How can a small protein grip a surface that is partly oily and partly charged? This site on a NIPSNAP domain-containing protein from Pseudomonadota combines alanine-rich helices with arginines and polar strand residues. A binder must cover nonpolar surface while offering partners to the polar groups it takes away from water.

Target sequence: MIVEERTYTCHAGKSLPYIRAYEAEGLAIQRPILGNLVGYFTTDIGTLNQVVHLWAYDSLADRAARRATLLQHPDWQAYAAKVQPFVLTQENRILVPAPFSPWADGPAY

Starting minibinder, 89 residues: SAAEDLLRFVEKPFRTYVSAALKFLDPDFAKKVLEELKDPDVDLEDVGKRVLKALEEEAERTGNSNIAEIASDLKIAITLLVETQKAAQ

The two are predicted to dock like this:
Amino acid sequence: MIVEERTYTCHAGKSLPYIRAYEAEGLAIQRPILGNLVGYFTTDIGTLNQVVHLWAYDSLADRAARRATLLQHPDWQAYAAKVQPFVLTQENRILVPAPFSPWADGPAY
Amino acid sequence: SAAEDLLRFVEKPFRTYVSAALKFLDPDFAKKVLEELKDPDVDLEDVGKRVLKALEEEAERTGNSNIAEIASDLKIAITLLVETQKAAQ
């Protein structure tokens, strides 16, 4: 199992509108396709205007297949075009759970 | 074999990312890449790296976060394809 941490830095004042748009439309499209949303956050203290979200996958191959399906989805394409202007930069990390992590031995949910 | 099955499994998303990227790129370049992909012996790593470079340049030029996201996914897909090919040898 792997966990992807995605960090979007939004333009000033755009992280809350980004999250509202995601709650209203993007979440219902993305979550059934990617499968396992671990958490979705905004920064309170530290680097402002960031949204941080984590997704669990069985493997990099599983991630690649699921994200390819998302990319081809017409509703996602339309949604992504609407929210593209909110995002300034994107970063990601692929994480491997430590043995004591709740996800290390568990079945994918 | 299991390694060959995994290679086919990772190649499909790779080709999807390349096709998505080409929609944002110069039409003559895209046509050339699509023609190269018809060859069953094509060097997919070379194709992927050339498309990735062009897509990264386009992302920088436009500031389009969706183009940058496809580039990030393509970069990971290239790495996964290469590592899977090595494991299948």

All structures and binding outcomes here are computed, and none has been tested by experiment. Every mutation is in the binder, and each variant is made from and compared with the baseline, the best design so far.

## Variant 1: Thr16 and Ser72

What is the net effect of asparagine in place of Thr16 (helix 1) and isoleucine in place of Ser72 (helix 4)?

Prediction: A net loss in binding.

Thr16 rests against target Ala68 and Gln72, whereas asparagine keeps only Gln72. Position 72 trades a faint touch on target Asn92 for packing on Gln90. Uncovering the alanine may be the cost, but the mutations are not tested separately.

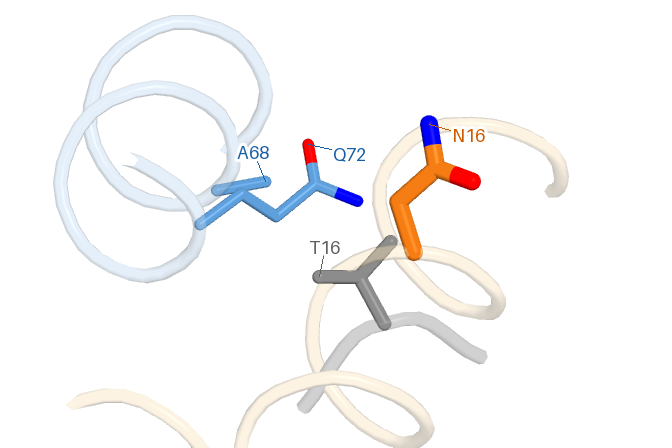
Asparagine (orange) in place of Thr16 (gray), beside target Ala68 and Gln72 (blue). Here and below, any dashes link polar atoms that lie close in one sampled model; some don't hold up in repeat predictions, and the text doesn't count them.

## Variant 2: Pro13 and Tyr17

How do serine in place of Pro13 and isoleucine in place of Tyr17, both in helix 1, affect the bound state?

Prediction: It is greatly destabilised.

Tyr17 hydrogen-bonds to the backbone of target Ala64 and Ala68 and lies against Arg67, Ala68 and Leu71. Isoleucine, shorter and without a hydroxyl, meets only the alanines. Serine keeps proline's contact with target Ala64 but loses Ala65, so both mutations may thin the interface.

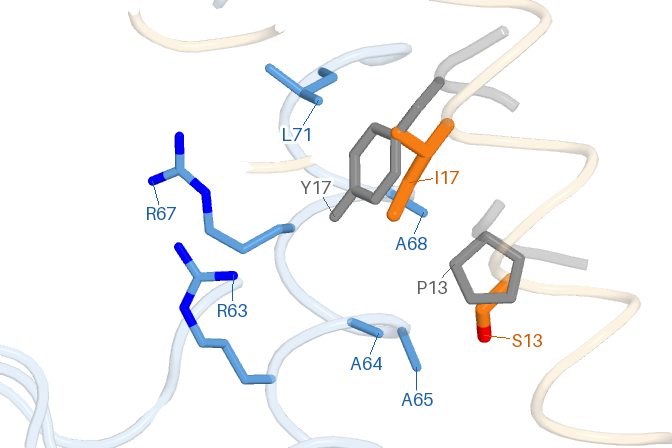
Isoleucine in place of Tyr17 and serine in place of Pro13, with target Ala64, Ala65, Arg67, Ala68 and Leu71.

## Variant 3: Ser65

Does threonine in place of Ser65, at the start of helix 4, weaken binding?

Prediction: Yes, severely.

Threonine preserves serine's contacts with target Gln84, Val87 and Gln90, even adding a hydrogen bond to Gln84. Elsewhere, binder Phe24 reaches target Leu71, but binder Glu69 loses its salt bridge to target Arg67. The extra methyl group may nudge the helix out of position.

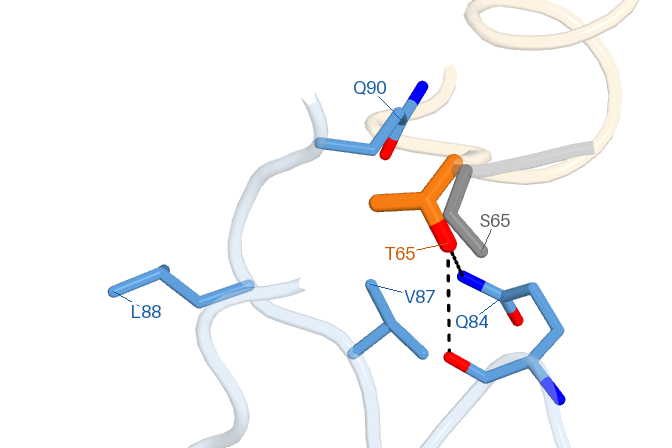
Threonine in place of Ser65, near target Gln84, Val87 and Gln90.

## Variant 4: Tyr17

What does leucine in place of Tyr17 do to binding overall?

Prediction: It brings a large net loss.

Leucine cannot form tyrosine's hydrogen bonds and only grazes target Ala68 and Leu71. That target leucine also loses binder Ala20, though it gains binder Asp73. Being hydrophobic is apparently not enough here without the ring's reach.

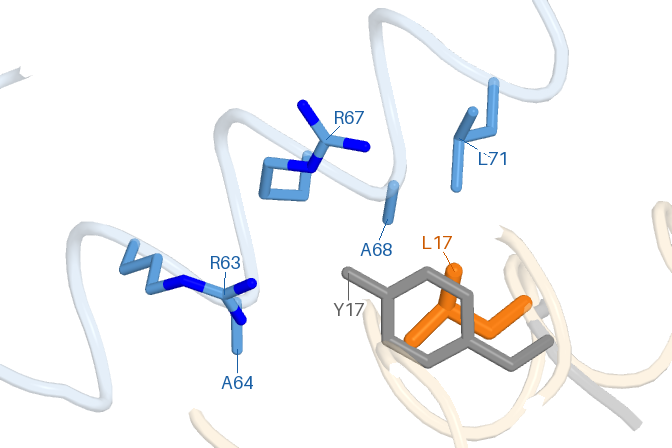
Leucine in place of Tyr17, facing target Ala64, Arg67, Ala68 and Leu71.

## Variant 5: Ala20

How does the bound state respond to isoleucine in place of Ala20 in helix 1?

Prediction: It is essentially unaltered, and the mutation is not kept.

The larger side chain retains target Leu71 and also reaches Gln72. Meanwhile, binder Asp73 takes over from binder Ile70 against that leucine. The packing seems to be rearranged without being improved.

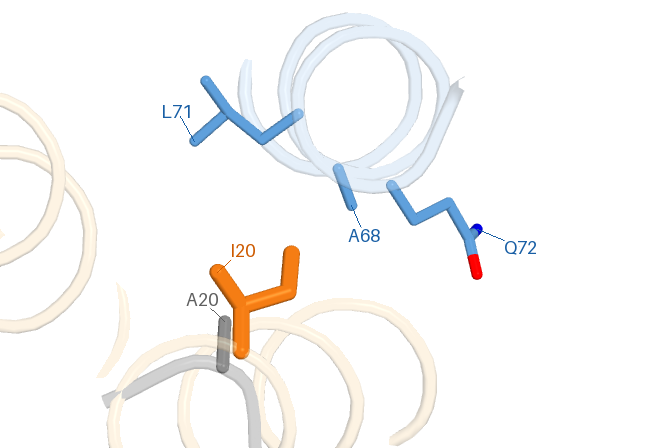
Isoleucine in place of Ala20, beside target Leu71 and Gln72.

## Variant 6: Thr16

Does tyrosine in place of Thr16 weaken binding?

Prediction: Yes, by a wide margin.

Threonine fits against target Ala68 and Gln72, but this variant cannot be placed reliably on the target, so its contacts are unknown. The ring may be too bulky where the helices meet.

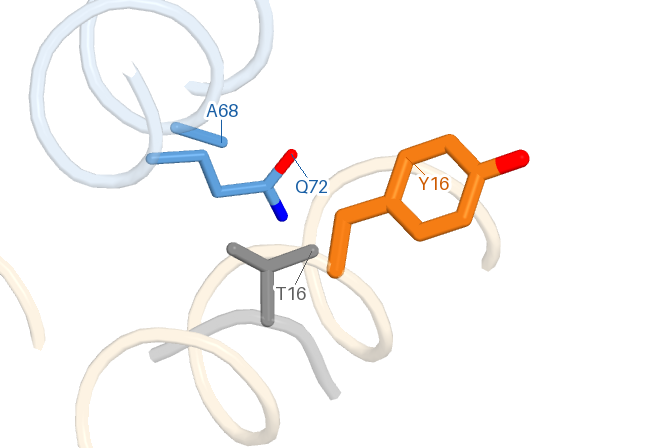
Tyrosine in place of Thr16, with target Ala68 and Gln72.

## Variant 7: Pro13 and Tyr17

What is the net effect of leucine in place of both Pro13 and Tyr17?

Prediction: A large loss in binding.

Leu13 covers the same target alanines as proline, but Leu17 merely brushes target Leu71. Binder Phe9 and Thr16 lose target Ala61 and Ala68, respectively. Helix 4 gains contacts with target Tyr8, Asn92 and Ile94, apparently without compensating. Given variant 4, Leu17 could account for the loss.

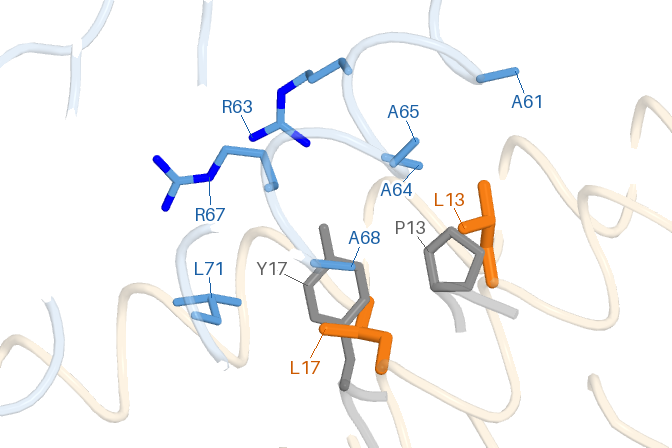
Leucine in place of Pro13 and Tyr17, opposite target Ala64, Ala65, Ala68 and Leu71.

## Variant 8: Ala68 and Asp73

What happens to the bound state with asparagine in place of Ala68 and tyrosine in place of Asp73, both in helix 4?

Prediction: It is strongly destabilised.

No dependable arrangement emerges. In the baseline, binder Ala68 hardly meets target Gln90, while Asp73 forms salt bridges with target Arg63 and Arg67. Removing that negative charge is the likelier cause, though neither mutation is isolated.

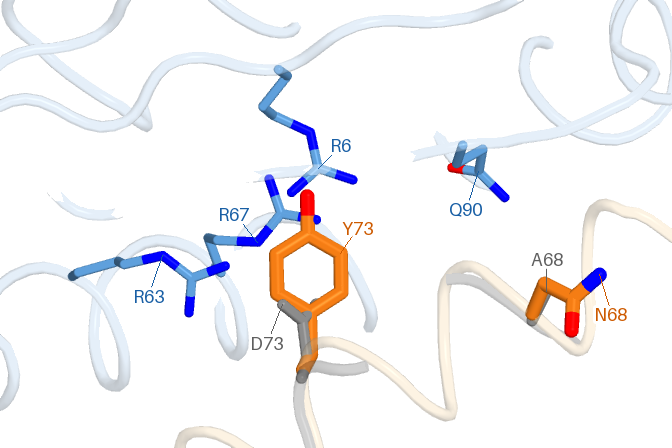
Tyrosine in place of Asp73 and asparagine in place of Ala68, laid onto the baseline pose near target Arg63, Arg67 and Gln90.

## Variant 9: Phe9 and Ala20

Do leucine in place of Phe9 and aspartate in place of Ala20, both in helix 1, weaken binding?

Prediction: Yes, greatly.

Phe9 covers target Ala61 and Ala65, and Ala20 touches target Leu71. The variant's placement is uncertain, but shrinking one nonpolar side chain and pressing a charge against leucine could each be costly.

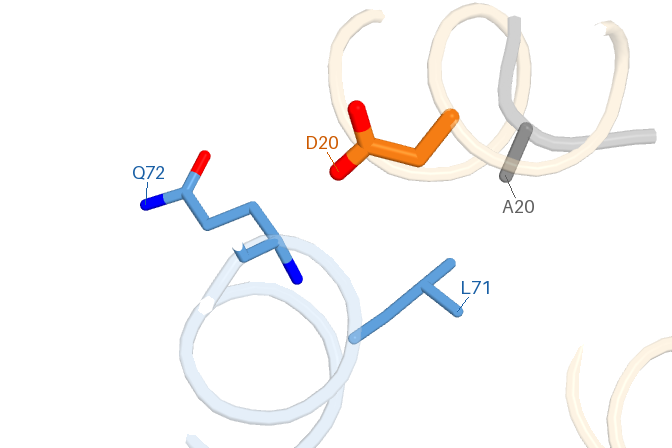
Aspartate in place of Ala20, near target Leu71 and Gln72.

## Variant 10: Gly63 and Leu80

How does binding change with glutamine in place of Gly63 (a loop) and arginine in place of Leu80 (helix 4)?

Prediction: It suffers a large net loss.

Gly63 only skims target Gln84, while Leu80 sits on target Leu60 and Ala61. The variant has no trustworthy pose. Arginine may suit that oily patch poorly, or the loop may need glycine's flexibility.

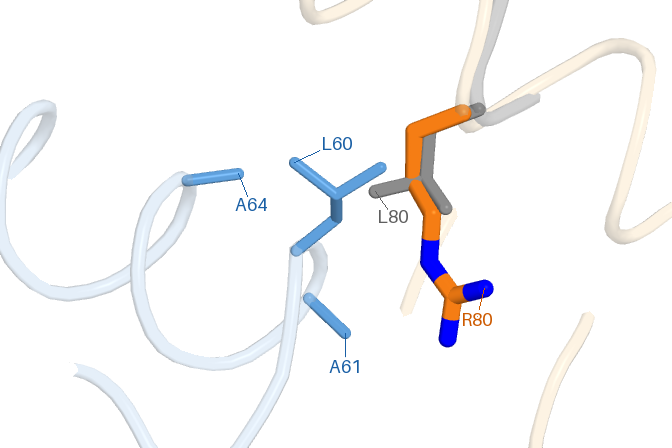
Arginine in place of Leu80, laid onto the baseline pose beside target Leu60 and Ala61.

## Variant 11: Tyr17 and Asp73

How do phenylalanine in place of Tyr17 and valine in place of Asp73 affect the bound state?

Prediction: It is heavily destabilised.

The mutations remove the hydroxyl that bonds to the target backbone and the charge that pairs with target Arg63 and Arg67. With both changed and no reliable model of the complex, their shares cannot be separated.

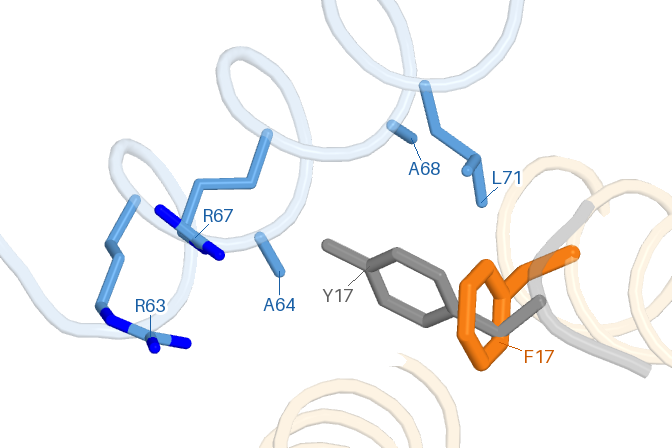
Phenylalanine in place of Tyr17, laid onto the baseline pose near target Arg67, Ala68 and Leu71.

## Variant 12: Asn64

Does aspartate in place of Asn64, in the loop before helix 4, weaken binding?

Prediction: Yes, sharply.

Both side chains lean on target Gln84, and binder Ser72 gains a hydrogen bond to target Asn92. These contacts do not explain the loss, although the new charge may be unwelcome.

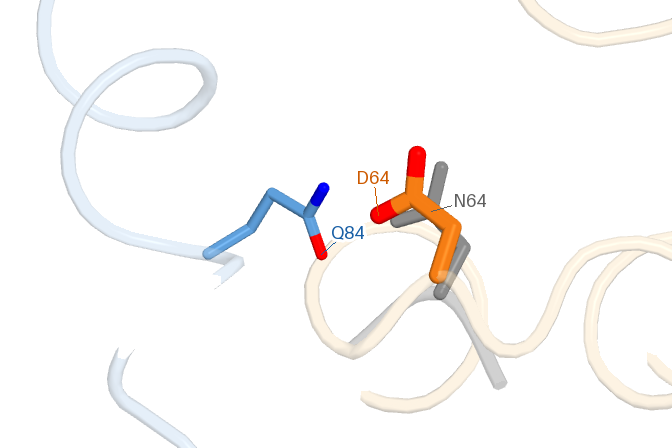
Aspartate in place of Asn64, beside target Gln84.

## Variant 13: Ser65 and Glu69

What is the net effect of leucine in place of both Ser65 and Glu69 in helix 4?

Prediction: A large loss in binding.

Ser65 hydrogen-bonds to the backbone of target Gln84. Glu69 pairs with target Arg6 and Arg67 and hydrogen-bonds to Tyr8. Leucine side chains can do none of this, which may be why no convincing pose appears.

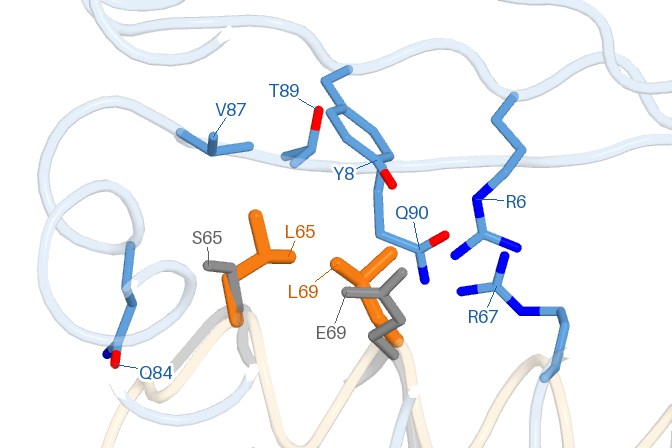
Leucine in place of Ser65 and Glu69, with target Arg6, Tyr8, Arg67 and Gln84.

## Variant 14: Thr16 and Asp73

How does the bound state fare with asparagine in place of Thr16 and glutamate in place of Asp73?

Prediction: It is greatly destabilised.

The new contacts cannot be assigned with confidence. Glutamate keeps aspartate's charge, but its extra length may misalign it with target Arg63 and Arg67. Asn16, which lost target Ala68 in variant 1, could also contribute.

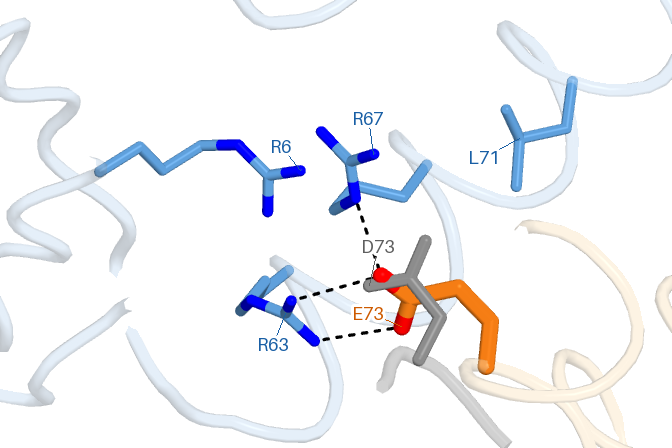
Glutamate in place of Asp73, near target Arg6, Arg63 and Arg67.

## Variant 15: Tyr17 and Asn64

Do phenylalanine in place of Tyr17 and glutamine in place of Asn64 weaken binding?

Prediction: Yes, severely, so the starting design remains the baseline.

Phenylalanine preserves the ring's contacts with target Arg67, Ala68 and Leu71 but loses the hydrogen bonds to the backbone. Gln64 still meets target Gln84. The missing hydroxyl is a tempting explanation, yet variant 12 suggests that position 64 is sensitive too.

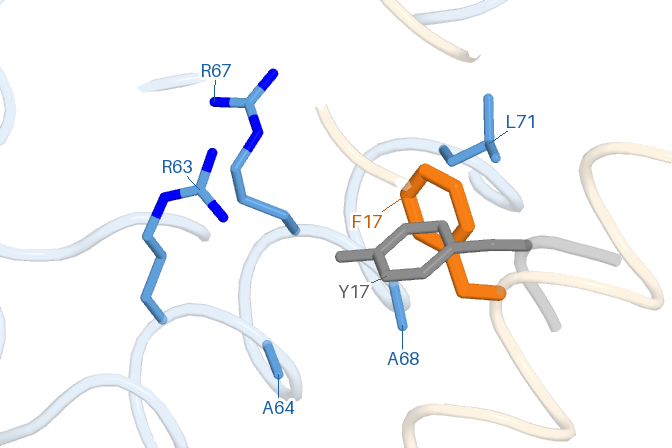
Phenylalanine in place of Tyr17, facing target Ala64, Arg67, Ala68 and Leu71.

## Variant 16: Asn66

What is the net effect of tyrosine in place of Asn66 in helix 4?

Prediction: A net gain in binding, and this variant becomes the baseline.

Tyrosine gives up asparagine's hydrogen bond to the backbone of target Ala80 but still rests on Ala80 and Gln84. Binder Asp73 gains a hydrogen bond to target Asn92, and binder Ile76 settles against target Ile94. The broad ring may cover this surface better and help seat the helix.

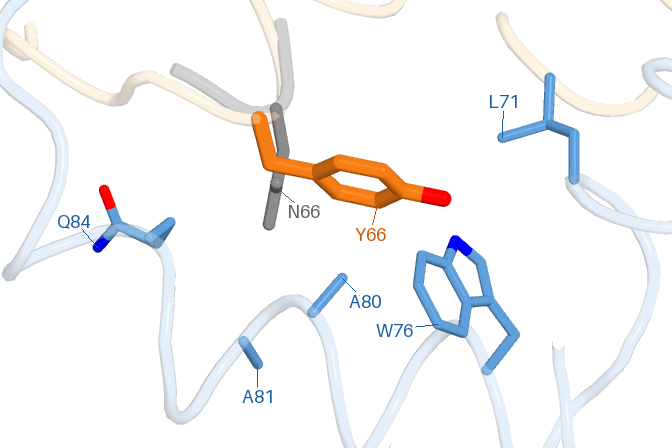
Tyrosine in place of Asn66, among target Leu71, Trp76, Ala80 and Gln84.

## Variant 17: Ala68 and Ile76

How do glutamine in place of Ala68 and aspartate in place of Ile76, both in helix 4, affect the bound state?

Prediction: It is about the same, and neither mutation is kept.

Gln68, like alanine, only grazes the target around Gln90. Asp76 trades isoleucine's contact with target Ile94 for a salt bridge to Arg63 and a hydrogen bond to Asn92. However, it approaches negatively charged target Glu4, and binder Asp73 loses its own bond to target Asn92. Gains and costs plausibly cancel.

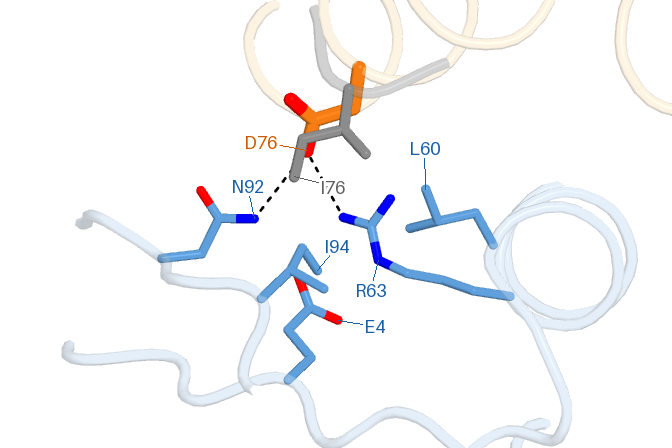
Aspartate in place of Ile76, near target Glu4, Arg63, Asn92 and Ile94.

## Variant 18: Glu69

Does histidine in place of Glu69 weaken binding?

Prediction: Yes, it does, so glutamate stays.

Histidine keeps the hydrogen bond to target Tyr8 and the contact with Gln90, but loses the salt bridges to Arg6 and Arg67. Binder Tyr66 shifts from target Gln84 to Trp76, and binder Asp73 lets go of target Asn92. A mostly neutral ring is probably a poor substitute for an acid here.

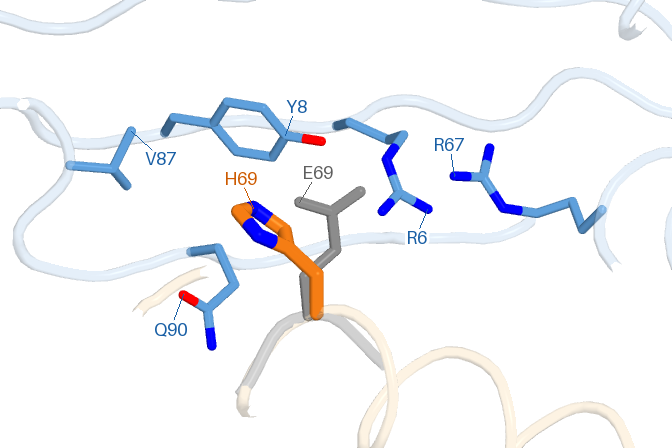
Histidine in place of Glu69, with target Arg6, Tyr8, Arg67 and Gln90.

## Variant 19: Tyr17 and Ala77

What is the net effect of phenylalanine in place of Tyr17 and, in helix 4, aspartate in place of Ala77?

Prediction: A net gain in binding, and both mutations are kept.

Ala77 has no lasting target contact, whereas aspartate forms a salt bridge with target Arg63. In this baseline, Tyr17 already lacks its hydrogen bonds to the target backbone, so phenylalanine may sacrifice little while still covering target Arg67, Ala68 and Leu71. Binder Ser65 and Ala68 gain hydrogen bonds to target Val87 and Gln90, respectively. Binder Glu69 now presses against target Arg6 but loses its bridge to Arg67. The new charge pair is a plausible source of the gain, though no variant isolates it.

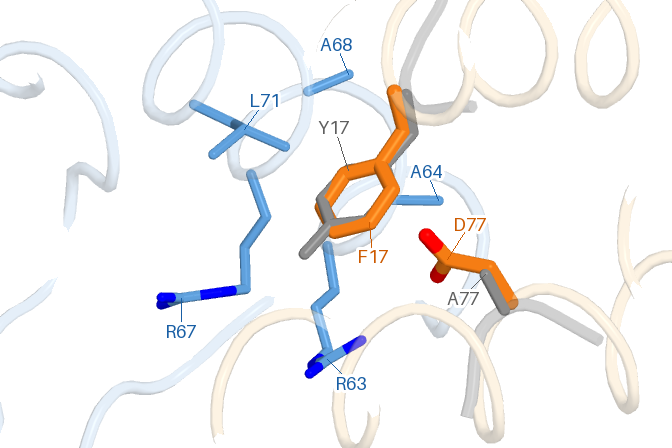
Phenylalanine in place of Tyr17 and aspartate in place of Ala77, with target Arg63, Arg67, Ala68 and Leu71.

## What this target wants

The best design overall is variant 19, which carries Phe17, Tyr66 and Asp77. Its interface is modelled with confidence, and it is predicted to bind far better than the start.

Final sequence: SAAEDLLRFVEKPFRTFVSAALKFLDPDFAKKVLEELKDPDVDLEDVGKRVLKALEEEAERTGNSYIAEIASDLKIDITLLVETQKAAQ

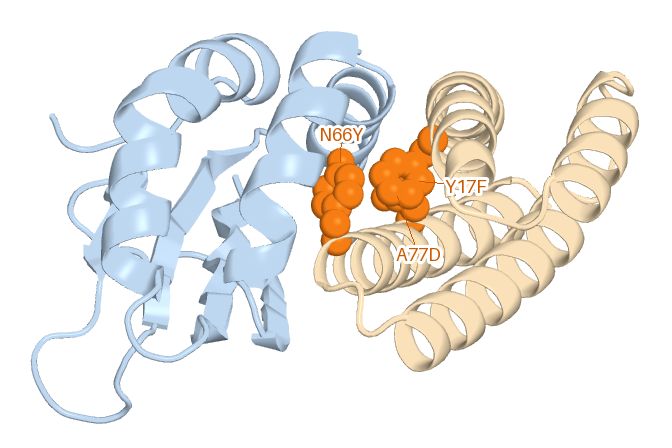
The final complex, with the target pale blue, the binder pale orange and the side chains that differ from the start as orange spheres.

The predictions favor acidic side chains along binder helix 4, facing the target's arginines. In the final model, binder Glu69 pairs with Arg6, Asp73 with Arg6, Arg63 and Arg67, and Asp77 with Arg63. Placement matters, since the variant with another acid at position 76, near target Glu4, brings no predicted gain.

Around these charges, the predictions favor well-fitted nonpolar surface. An aromatic ring at binder position 17 covers target Arg67, Ala68 and Leu71. Binder Tyr66 lies against target Leu71, Ala80 and Gln84 and hydrogen-bonds to Trp76. Binder Pro13, Thr16, Ala20, Ile70, Ile76 and Leu80 complete the packing, with isoleucine tolerated at position 20, while binder Asn64 and Ser65 are best left unchanged beside target Gln84.

The predictions argue against aliphatic side chains at binder position 17, a bulky ring at 16, a negative charge at 64, branching at 65 and loss of the acid at 69. Less certainly, because the evidence comes from paired mutations, they also discourage replacing Asp73 or putting charges at the nonpolar contacts made by positions 20 and 80.